# Shaping a minibinder against a YopX domain protein

This site on the YopX protein domain-containing protein from Eubacteriales posed a mixed chemical problem. Methionines, prolines and tyrosines lay among charged side chains and polar loop backbone, so a binder had to cover greasy surface while compensating any polar groups it took away from water. All structures and binding effects described here were predicted by computation, and none was measured in an experiment.

Target sequence: MKFRAWDKSDRVMCKVAYLKLSEVQYMNVGYRKNINGKTIDENALLDENLSGTCVLMRYTGKHDMAGKEVYEGDVIENPGGIRMEIKYGLYDAYCPADRCNMDSVGFYAAGVGLPEMPIGCLEDYAVVVGNVWENPELLSKQN

Starting minibinder, 92 residues: MEFASNVTQERADEILDELIEWLEEAIDELAEEDGFELSEEEREEVIDAFQEAIYPLIIFGGFVPPGELMKPERVRRLWNEAKDRIERKRAR

Predicted starting complex, target first:
């Protein structure tokens, strides 16, 4: 499984170097950030929501229409200009094969006034336009 | 051109119903072409996976003609992903 990390202090997106899983109460993440030409190694303890002095975000395993890797926290845009956040967790998933909703754990897309949906074939309809950490205003500007 | 935001879940279900026989035939052809035998349960899993993968195209894409939904490149990609999932399950 592949991750990225948002460093809250310096507000920079970073690559993850390692994860240590020791006990159910915490996770230790190591990541490297580049500030003003300097490379700094960081280490953080994360809660059950993968948050601490950094936020850890899962790679979806999918690419967008432009071939960009799509991560948890990314904001995607469809051809009609509708924006959604990629999230991971428990959601009320519509199963088209069974024509019913069921609780599911996984990646999903969520937008203002839109049902929570499985991500599907992101490379067929989605373009990453930013993420909620670097671009917090992307989803609040709905007309 | 803006999406028609009026594609309802009911309409999306109708579009899938119109495509289901095409999906089944396409999956059977790909399995035969690749020499990849599917159990009855595996075949149903692949059909379900195709529906899950294309459903967001219908809902979020606004309008996707049947030919656009079933274009060869997408069908082949979905099939390869399904084969990989099945092979991993068969391995353990």
């Amino acid at each position: 499984m592949k991750f990225r990390a948002w460093d809250k202090s310096d507000r920079v997106m970073c690559k993850v170097a390692y994860l240590k899983l020791s006990e159910v109460q915490y996770m230790n993440v190591g990541y490297r950030k580049n500030i003003n030409g300097k490379t700094i190694d960081e280490n953080a303890l994360l809660d059950e929501n993968l948050s601490g002095t950094c936020v850890l975000m899962r790679y979806t395993g999918k690419h967008d229409m432009a071939g960009k890797e799509v991560y948890e926290g990314d904001v995607i845009e469809n051809p009609g200009g509708i924006r959604m956040e990629i999230k991971y967790g428990l959601y009320d998933a519509y199963c088209p094969a069974d024509r019913c909703n069921m609780d599911s754990v996984g990646f999903y897309a969520a937008g203002v006034g839109l049902p929570e949906m499985p991500i599907g074939c992101l490379e067929d309809y989605a373009v990453v336009v930013g993420n909620v950490w670097e671009n917090p205003e992307l989803l609040s500007k709905q007309n | 051109m803006e999406f028609a935001s009026n594609v309802t879940q009911e309409r999306a279900d109708e579009i899938l119903d119109e495509l289901i026989e095409w999906l089944e035939e396409a999956i059977d052809e790909l399995a035969e072409e690749d020499g990849f035998e599917l159990s009855e349960e595996e075949r149903e899993e692949v059909i379900d996976a195709f529906q899950e993968a294309i459903y967001p195209l219908i809902i979020f894409g606004g309008f996707v003609p049947p030919g656009e939904l079933m274009k060869p490149e997408r069908v082949r990609r979905l099939w390869n992903e399904a084969k990989d999932r099945i092979e991993r399950k068969r391995a353990r």

The binder's second helix ran across the middle of the site, meeting the target's Met84, Met117 and Tyr125. Its first helix faced the target's Tyr94 and Arg99, while its third offered arginines to Glu123 and Asp124. Each variant was made from the best design so far, called the parent, and compared with it.

## The central helix and its flanks

The first variant combined Q51A and F60M in helix 2. Gln51 had rested against target Ala97, while Phe60 had touched Met84, Met117 and Tyr125 and made a backbone hydrogen bond to Asn78. The pair was predicted to weaken binding. No reliable bound arrangement emerged, so lost packing was only a possible explanation, and neither replacement could be blamed alone.

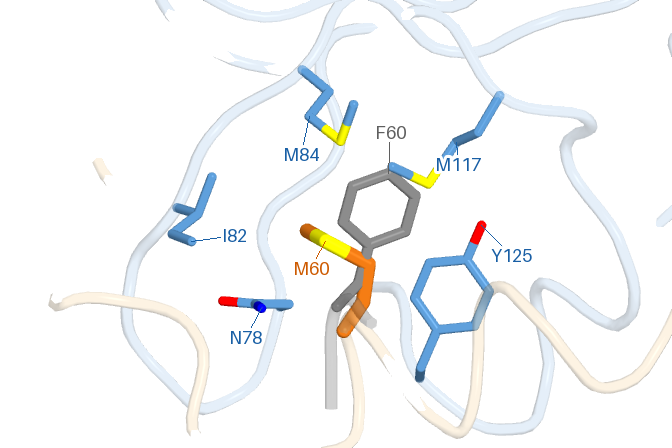
F60M near target Asn78, Met84, Met117 and Tyr125, with the old side chain gray, the new one orange and target residues blue. Here and below, any dashes link polar atoms that lie close in one sampled model; some don't hold up in repeat predictions, and the text doesn't count them.

Y55N and L57V also altered helix 2, where Tyr55 had lain against the target's Tyr94, Pro96 and Met117, and Leu57 against Asp124 and Tyr125. This variant was predicted to bind far worse. It could not be placed with confidence, but shrinking both side chains plausibly removed much of the helix's nonpolar contact.

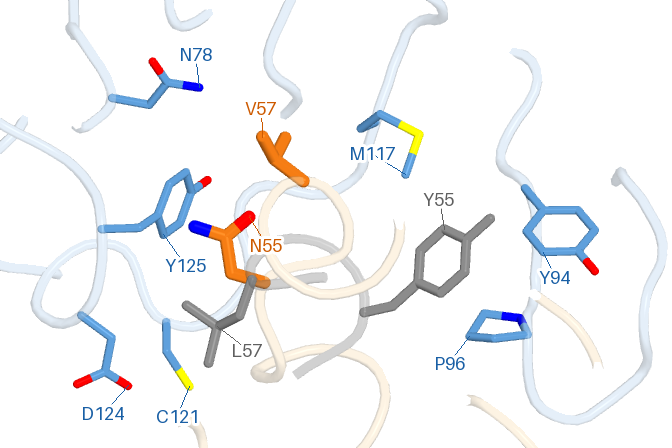
Y55N and L57V, laid onto the parent's pose, near target Tyr94, Pro96, Met117, Asp124 and Tyr125.

In helix 1, D13G replaced an aspartate that had hydrogen-bonded to target Tyr94 and formed a salt bridge with Arg99. The replacement was predicted to be damaging. The resulting pose was uncertain, though glycine has no side chain to supply those contacts and also tends to destabilize helices.

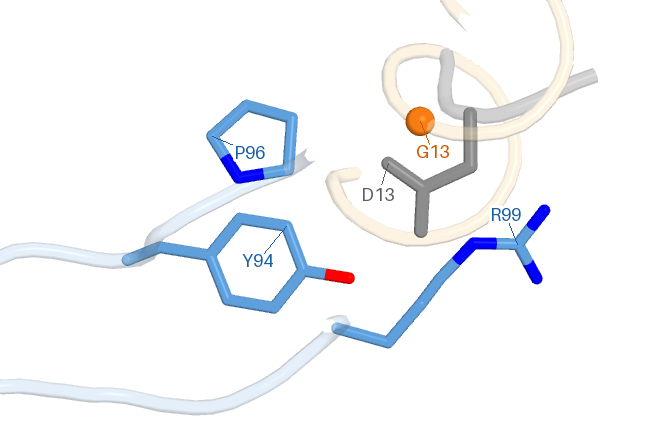
D13G beside target Tyr94, Pro96 and Arg99.

F60L exchanged the aromatic ring that had met target Met84, Met117 and Tyr125 for a smaller, branched side chain. It was predicted to strengthen binding, and the variant became the parent. Leu60 kept those partners and the backbone bond to Asn78, and also reached Ala109 and Ile119. Elsewhere, binder Phe63 gained contact with target Pro79 and Tyr125, while binder Asp13 lost a backbone bond to Arg99. Leucine probably fitted this hydrophobic patch more comfortably.

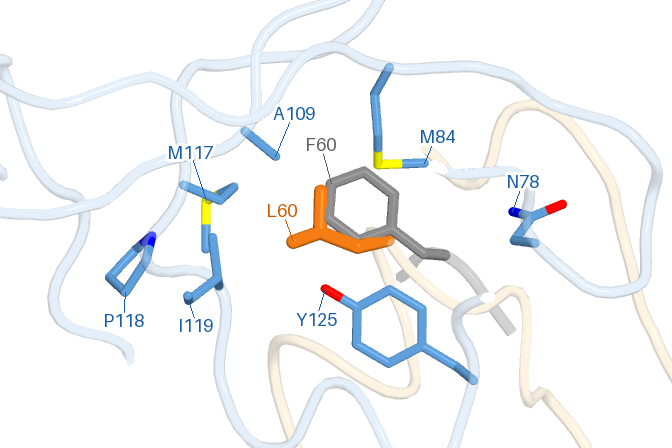
F60L among target Met84, Ala109, Met117, Ile119 and Tyr125.

Next door, G61L added a side chain where glycine had only grazed the target's Asn78, Pro79 and Tyr125. Predicted binding was far worse. No trustworthy pose was found, and a reasonable inference was that the helix passed too close to the target to make room for leucine.

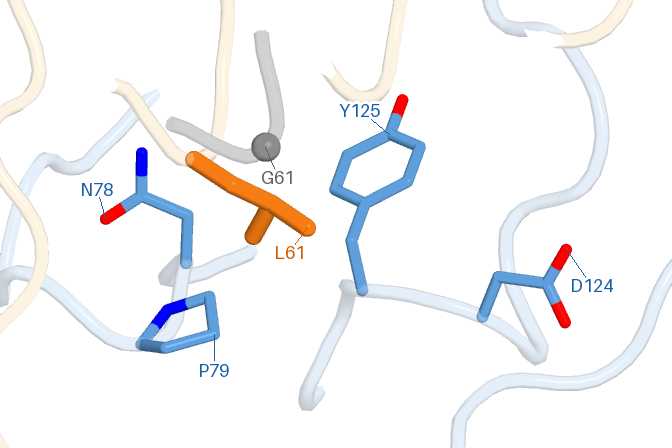
G61L, laid onto the parent's pose, near target Asn78, Pro79 and Tyr125.

D17N and D48S neutralized two binder aspartates: Asp17 in helix 1 had paired with target Arg99, and Asp48 in helix 2 had touched Ala97. The replacements were predicted to be tolerated, with no clear gain, so the parent stayed. Asn17 held Arg99 through a hydrogen bond, which may have stood in for the salt bridge, while Ser48 scarcely reached Ala97.

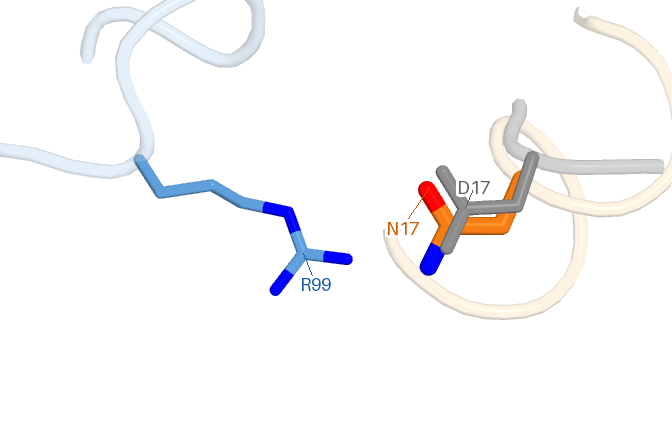
D17N beside target Arg99.

Near the binder's N terminus, F3D replaced a loop phenylalanine that had leaned on target Pro79. Predicted binding was essentially unchanged, and the replacement was not kept. Asp3 made no persistent contact, suggesting that this peripheral packing had contributed little.

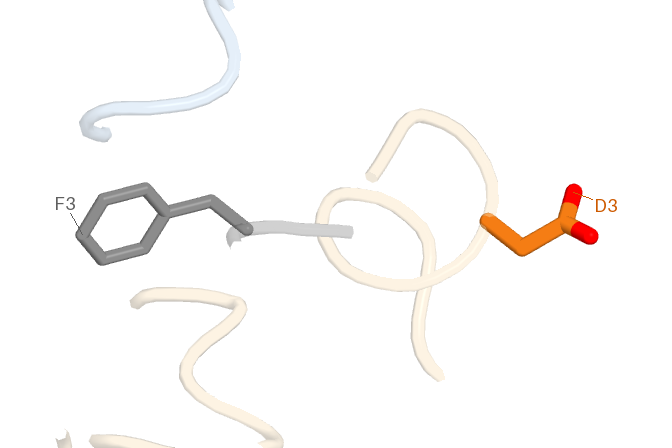
F3D, with the parent laid onto the new pose and no target residue close enough to draw.

L57R and G61T returned to helix 2, where Leu57 had contacted target Asp124 and Tyr125 and Gly61 had skimmed Asn78, Pro79 and Tyr125. Together they were predicted to be severely damaging. Arginine might in principle have paired with Asp124, but no dependable pose supported that. Crowding at position 61 would fit the G61L result, although Arg57 could also have contributed.

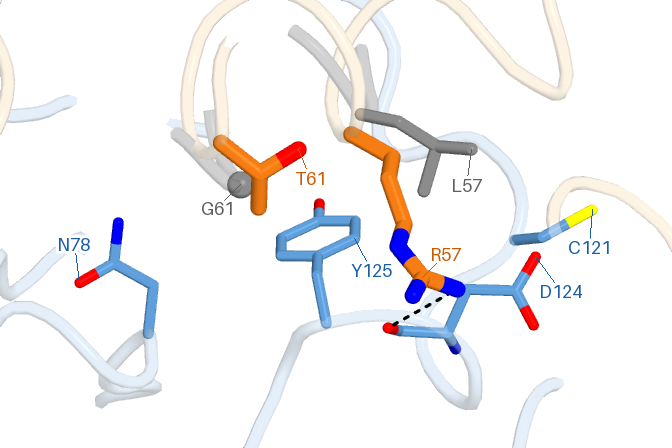
L57R and G61T near target Asn78, Cys121, Asp124 and Tyr125.

## The Gly120 loop and the acidic edge

S5E changed a binder loop serine with no lasting target contact, and P56E changed a helix 2 proline that had sat against target Ile119 and Gly120. The combination was predicted to be advantageous, and both replacements were carried forward. Glu56 hydrogen-bonded to the backbone of Gly120 and Cys121 and to Tyr125, and nearby packing rearranged. A carboxylate suits exposed backbone NH groups, and removing proline may also have eased the helix. Glu5 still had no steady partner, making Glu56 the likelier cause, though this variant did not separate them.

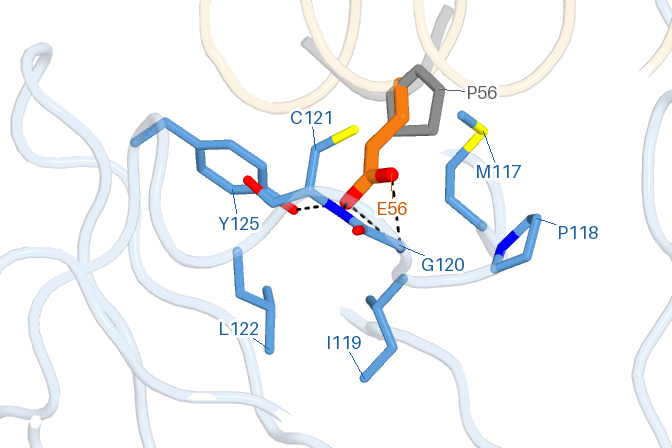
P56E beside target Ile119, Gly120, Cys121 and Tyr125.

E52W and E56R replaced two helix 2 glutamates, the first touching target Pro118 and the second bonded to Gly120, Cys121 and Tyr125. They were predicted to weaken binding greatly. Trp52 spread over Tyr94, Cys95, Pro96, Met117 and Pro118, while Arg56 bonded to the backbone of Pro118 in place of the former partners. Arginine cannot accept hydrogen bonds as glutamate does, and the broader packing apparently did not compensate.

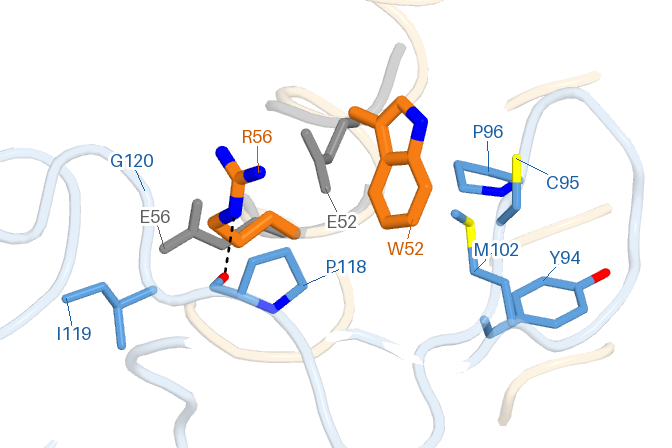
E52W and E56R near target Tyr94, Pro96, Pro118 and Gly120.

Another variant paired E52I with R77Y. Glu52 had touched target Pro118, and Arg77 in helix 3 had formed salt bridges with Glu123 and Asp124. It was predicted to bind worse. Ile52 moved its contact to Pro96, and Tyr77 merely brushed target Lys62. Losing the charge pairing at the acidic edge was a likely cost.

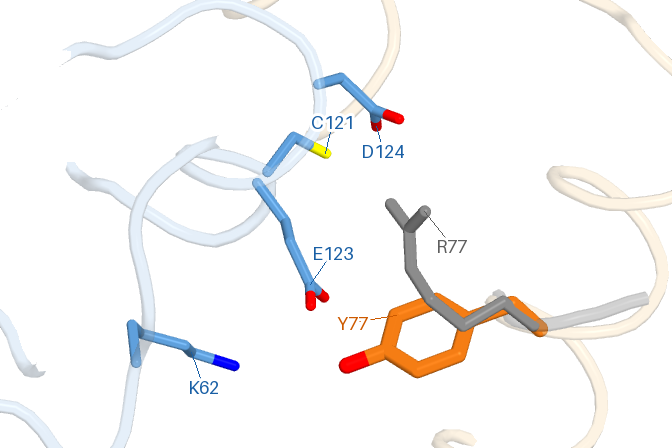
R77Y near target Lys62, Glu123 and Asp124.

## The Tyr94 flank and the middle of the site

D13L removed the binder aspartate bonded to target Tyr94 and Arg99, while L60K replaced the leucine nestled against Met84, Met117 and Tyr125. The prediction was for much weaker binding. Leu13 touched Pro96 and Arg99, and Lys60 kept leucine's partners while adding hydrogen bonds to the backbone of Ala109 and Pro115. Those bonds probably could not repay the cost of putting a charge in hydrophobic surroundings.

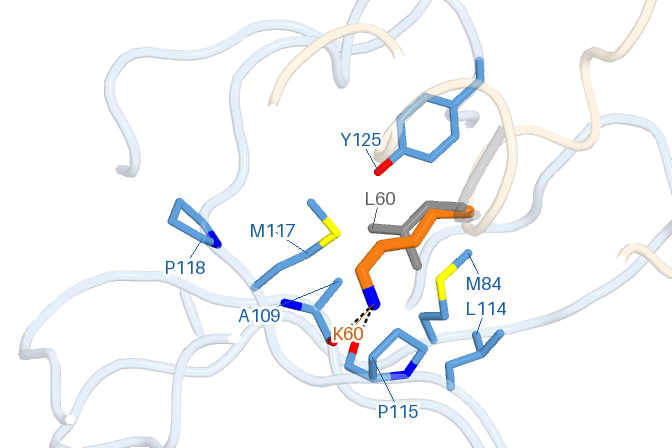
L60K among target Met84, Ala109, Pro115, Met117 and Tyr125.

D13L then appeared with A53R. Asp13 had again been holding target Tyr94 and Arg99, whereas Ala53 in helix 2 had hardly reached Cys121. This variant was predicted to bind better and became the parent. Leu13 lay against Tyr94, Pro96 and Arg99, and Arg53 stretched along Gly120 and Cys121. Added packing at either position could have explained the gain, and the result pointed to Lys60 as the main liability in the preceding variant.

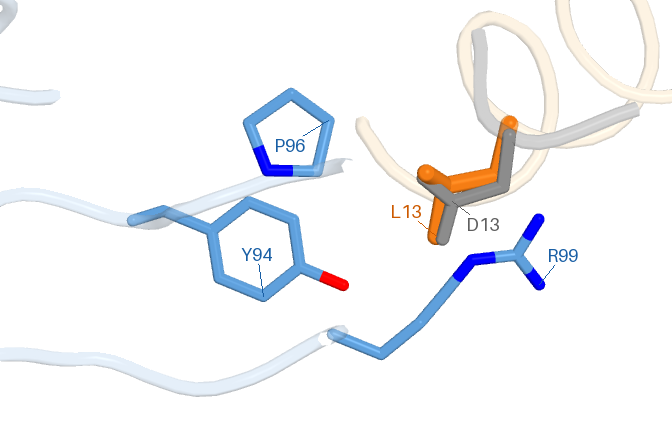
D13L beside target Tyr94, Pro96 and Arg99.

L13Y enlarged the residue facing target Tyr94, Pro96 and Arg99, and F63E put a charge where a loop phenylalanine had met Tyr125. These replacements were predicted to be highly damaging. Tyr13 hydrogen-bonded to Tyr94 but left Pro96, Glu63 found no stable partner, and binder Arg77 lost its salt bridge to Glu123. The cost may have been spread across both flanks.

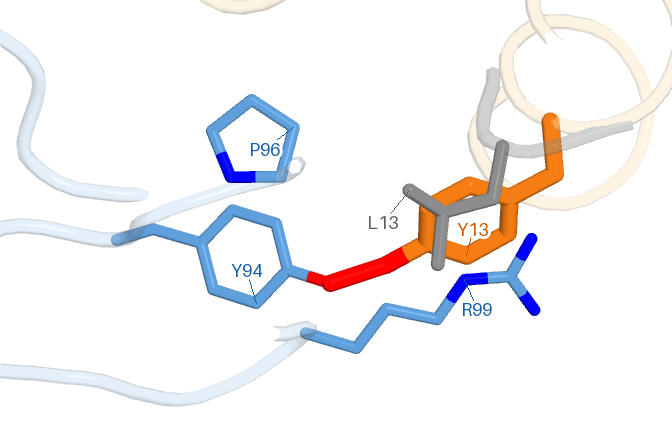
L13Y beside target Tyr94, Pro96 and Arg99.

E56Q neutralized the glutamate bonded to target Gly120, Cys121 and Tyr125, while L60F restored phenylalanine where leucine had met Met84, Met117 and Tyr125. The variant was predicted to bind far worse. Gln56 retained only the bond to Gly120, consistent with an amide being a poor substitute for a carboxylate here. Phe60 had the same partners as leucine, although the earlier F60L result suggested a less favorable fit.

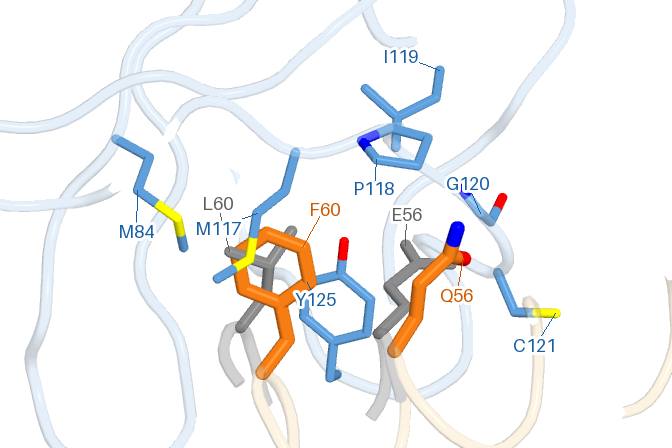
E56Q and L60F near target Met84, Met117, Gly120, Cys121 and Tyr125.

R53G alone removed the side chain lying along target Gly120 and Cys121. It was predicted to weaken binding. Gly53 made only glancing contact with Cys121, which supported a role for arginine's packing, though glycine might also have loosened the helix.

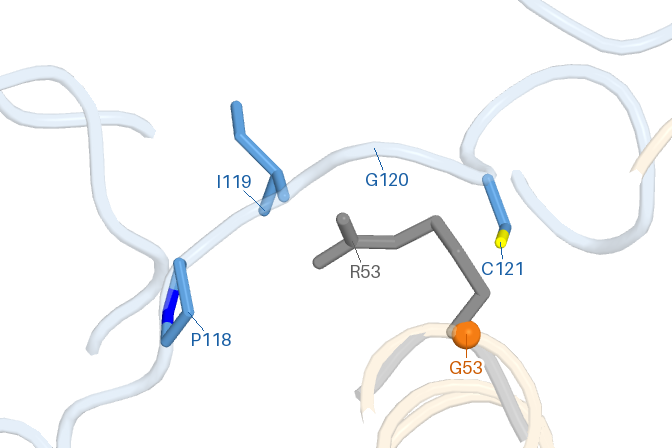
R53G beside target Gly120 and Cys121.

Q51H changed the glutamine resting on target Ala97, and E56P put proline back in place of the glutamate bonded to Gly120, Cys121 and Tyr125. A large loss of binding was predicted. His51 had no consistent contact, and Pro56 touched Met117 and Gly120 without hydrogen bonds. Binder Leu13 and Asp17 also lost their hold on Arg99, suggesting that the disturbance reached helix 1.

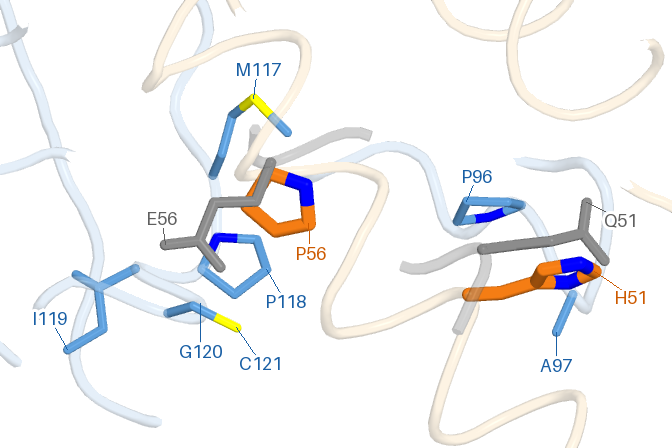
Q51H and E56P near target Ala97, Met117, Gly120 and Cys121.

L60I shifted the branch point of the side chain facing target Met84, Met117 and Tyr125, and R77Y replaced the arginine paired with Glu123 and Asp124. The pair was predicted to be damaging. Ile60 preserved leucine's contacts, but Tyr77 only grazed Gly120. Because both variants containing R77Y fared worse, the missing salt bridges were the likelier cause, and isoleucine's own effect remained unresolved.

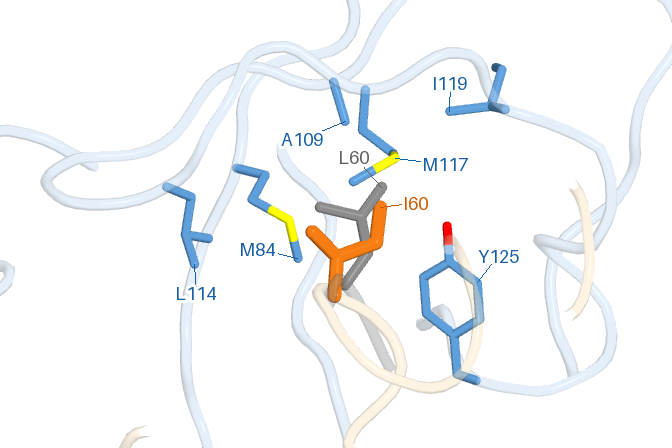
L60I among target Met84, Met117 and Tyr125.

## The whole interface

The best design carried S5E, D13L, A53R, P56E and F60L, and was predicted to bind far better than the starting minibinder.

Final sequence: MEFAENVTQERALEILDELIEWLEEAIDELAEEDGFELSEEEREEVIDAFQERIYELIILGGFVPPGELMKPERVRRLWNEAKDRIERKRAR

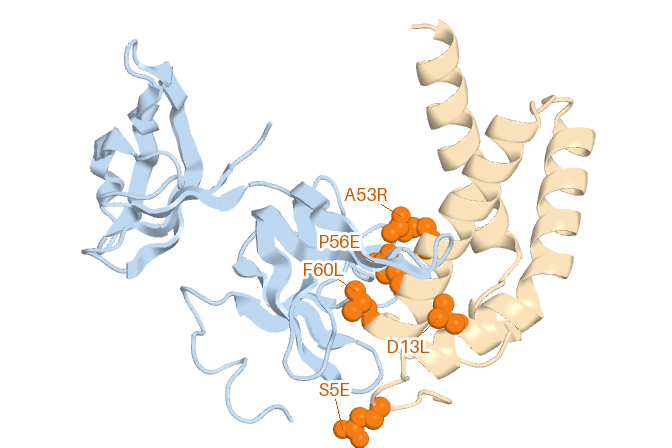
The final complex, with the target pale blue, the binder pale orange and side chains that differ from the start as orange spheres.

The predictions favored an interface carried by helix 2, with leucine at binder position 60 against target Met84, Met117 and Tyr125, and glutamate at 56 accepting hydrogen bonds from the Gly120 loop. They also favored glycine at 61, and arginine over glycine at 53. Evidence from paired replacements supported keeping the packing of binder Leu13, Tyr55, Leu57 and Phe63, along with a positive Arg77 facing target Glu123 and Asp124. Binder positions 3, 17 and 48 tolerated the changes tried.

The choices to avoid, by these predictions, were bulk at 61, glycine at 13 or 53, phenylalanine or a charge at 60, and loss of the carboxylate at 56. Extra contacts alone did not ensure better predicted binding: the favored side chains matched the space and polarity of the surface they covered.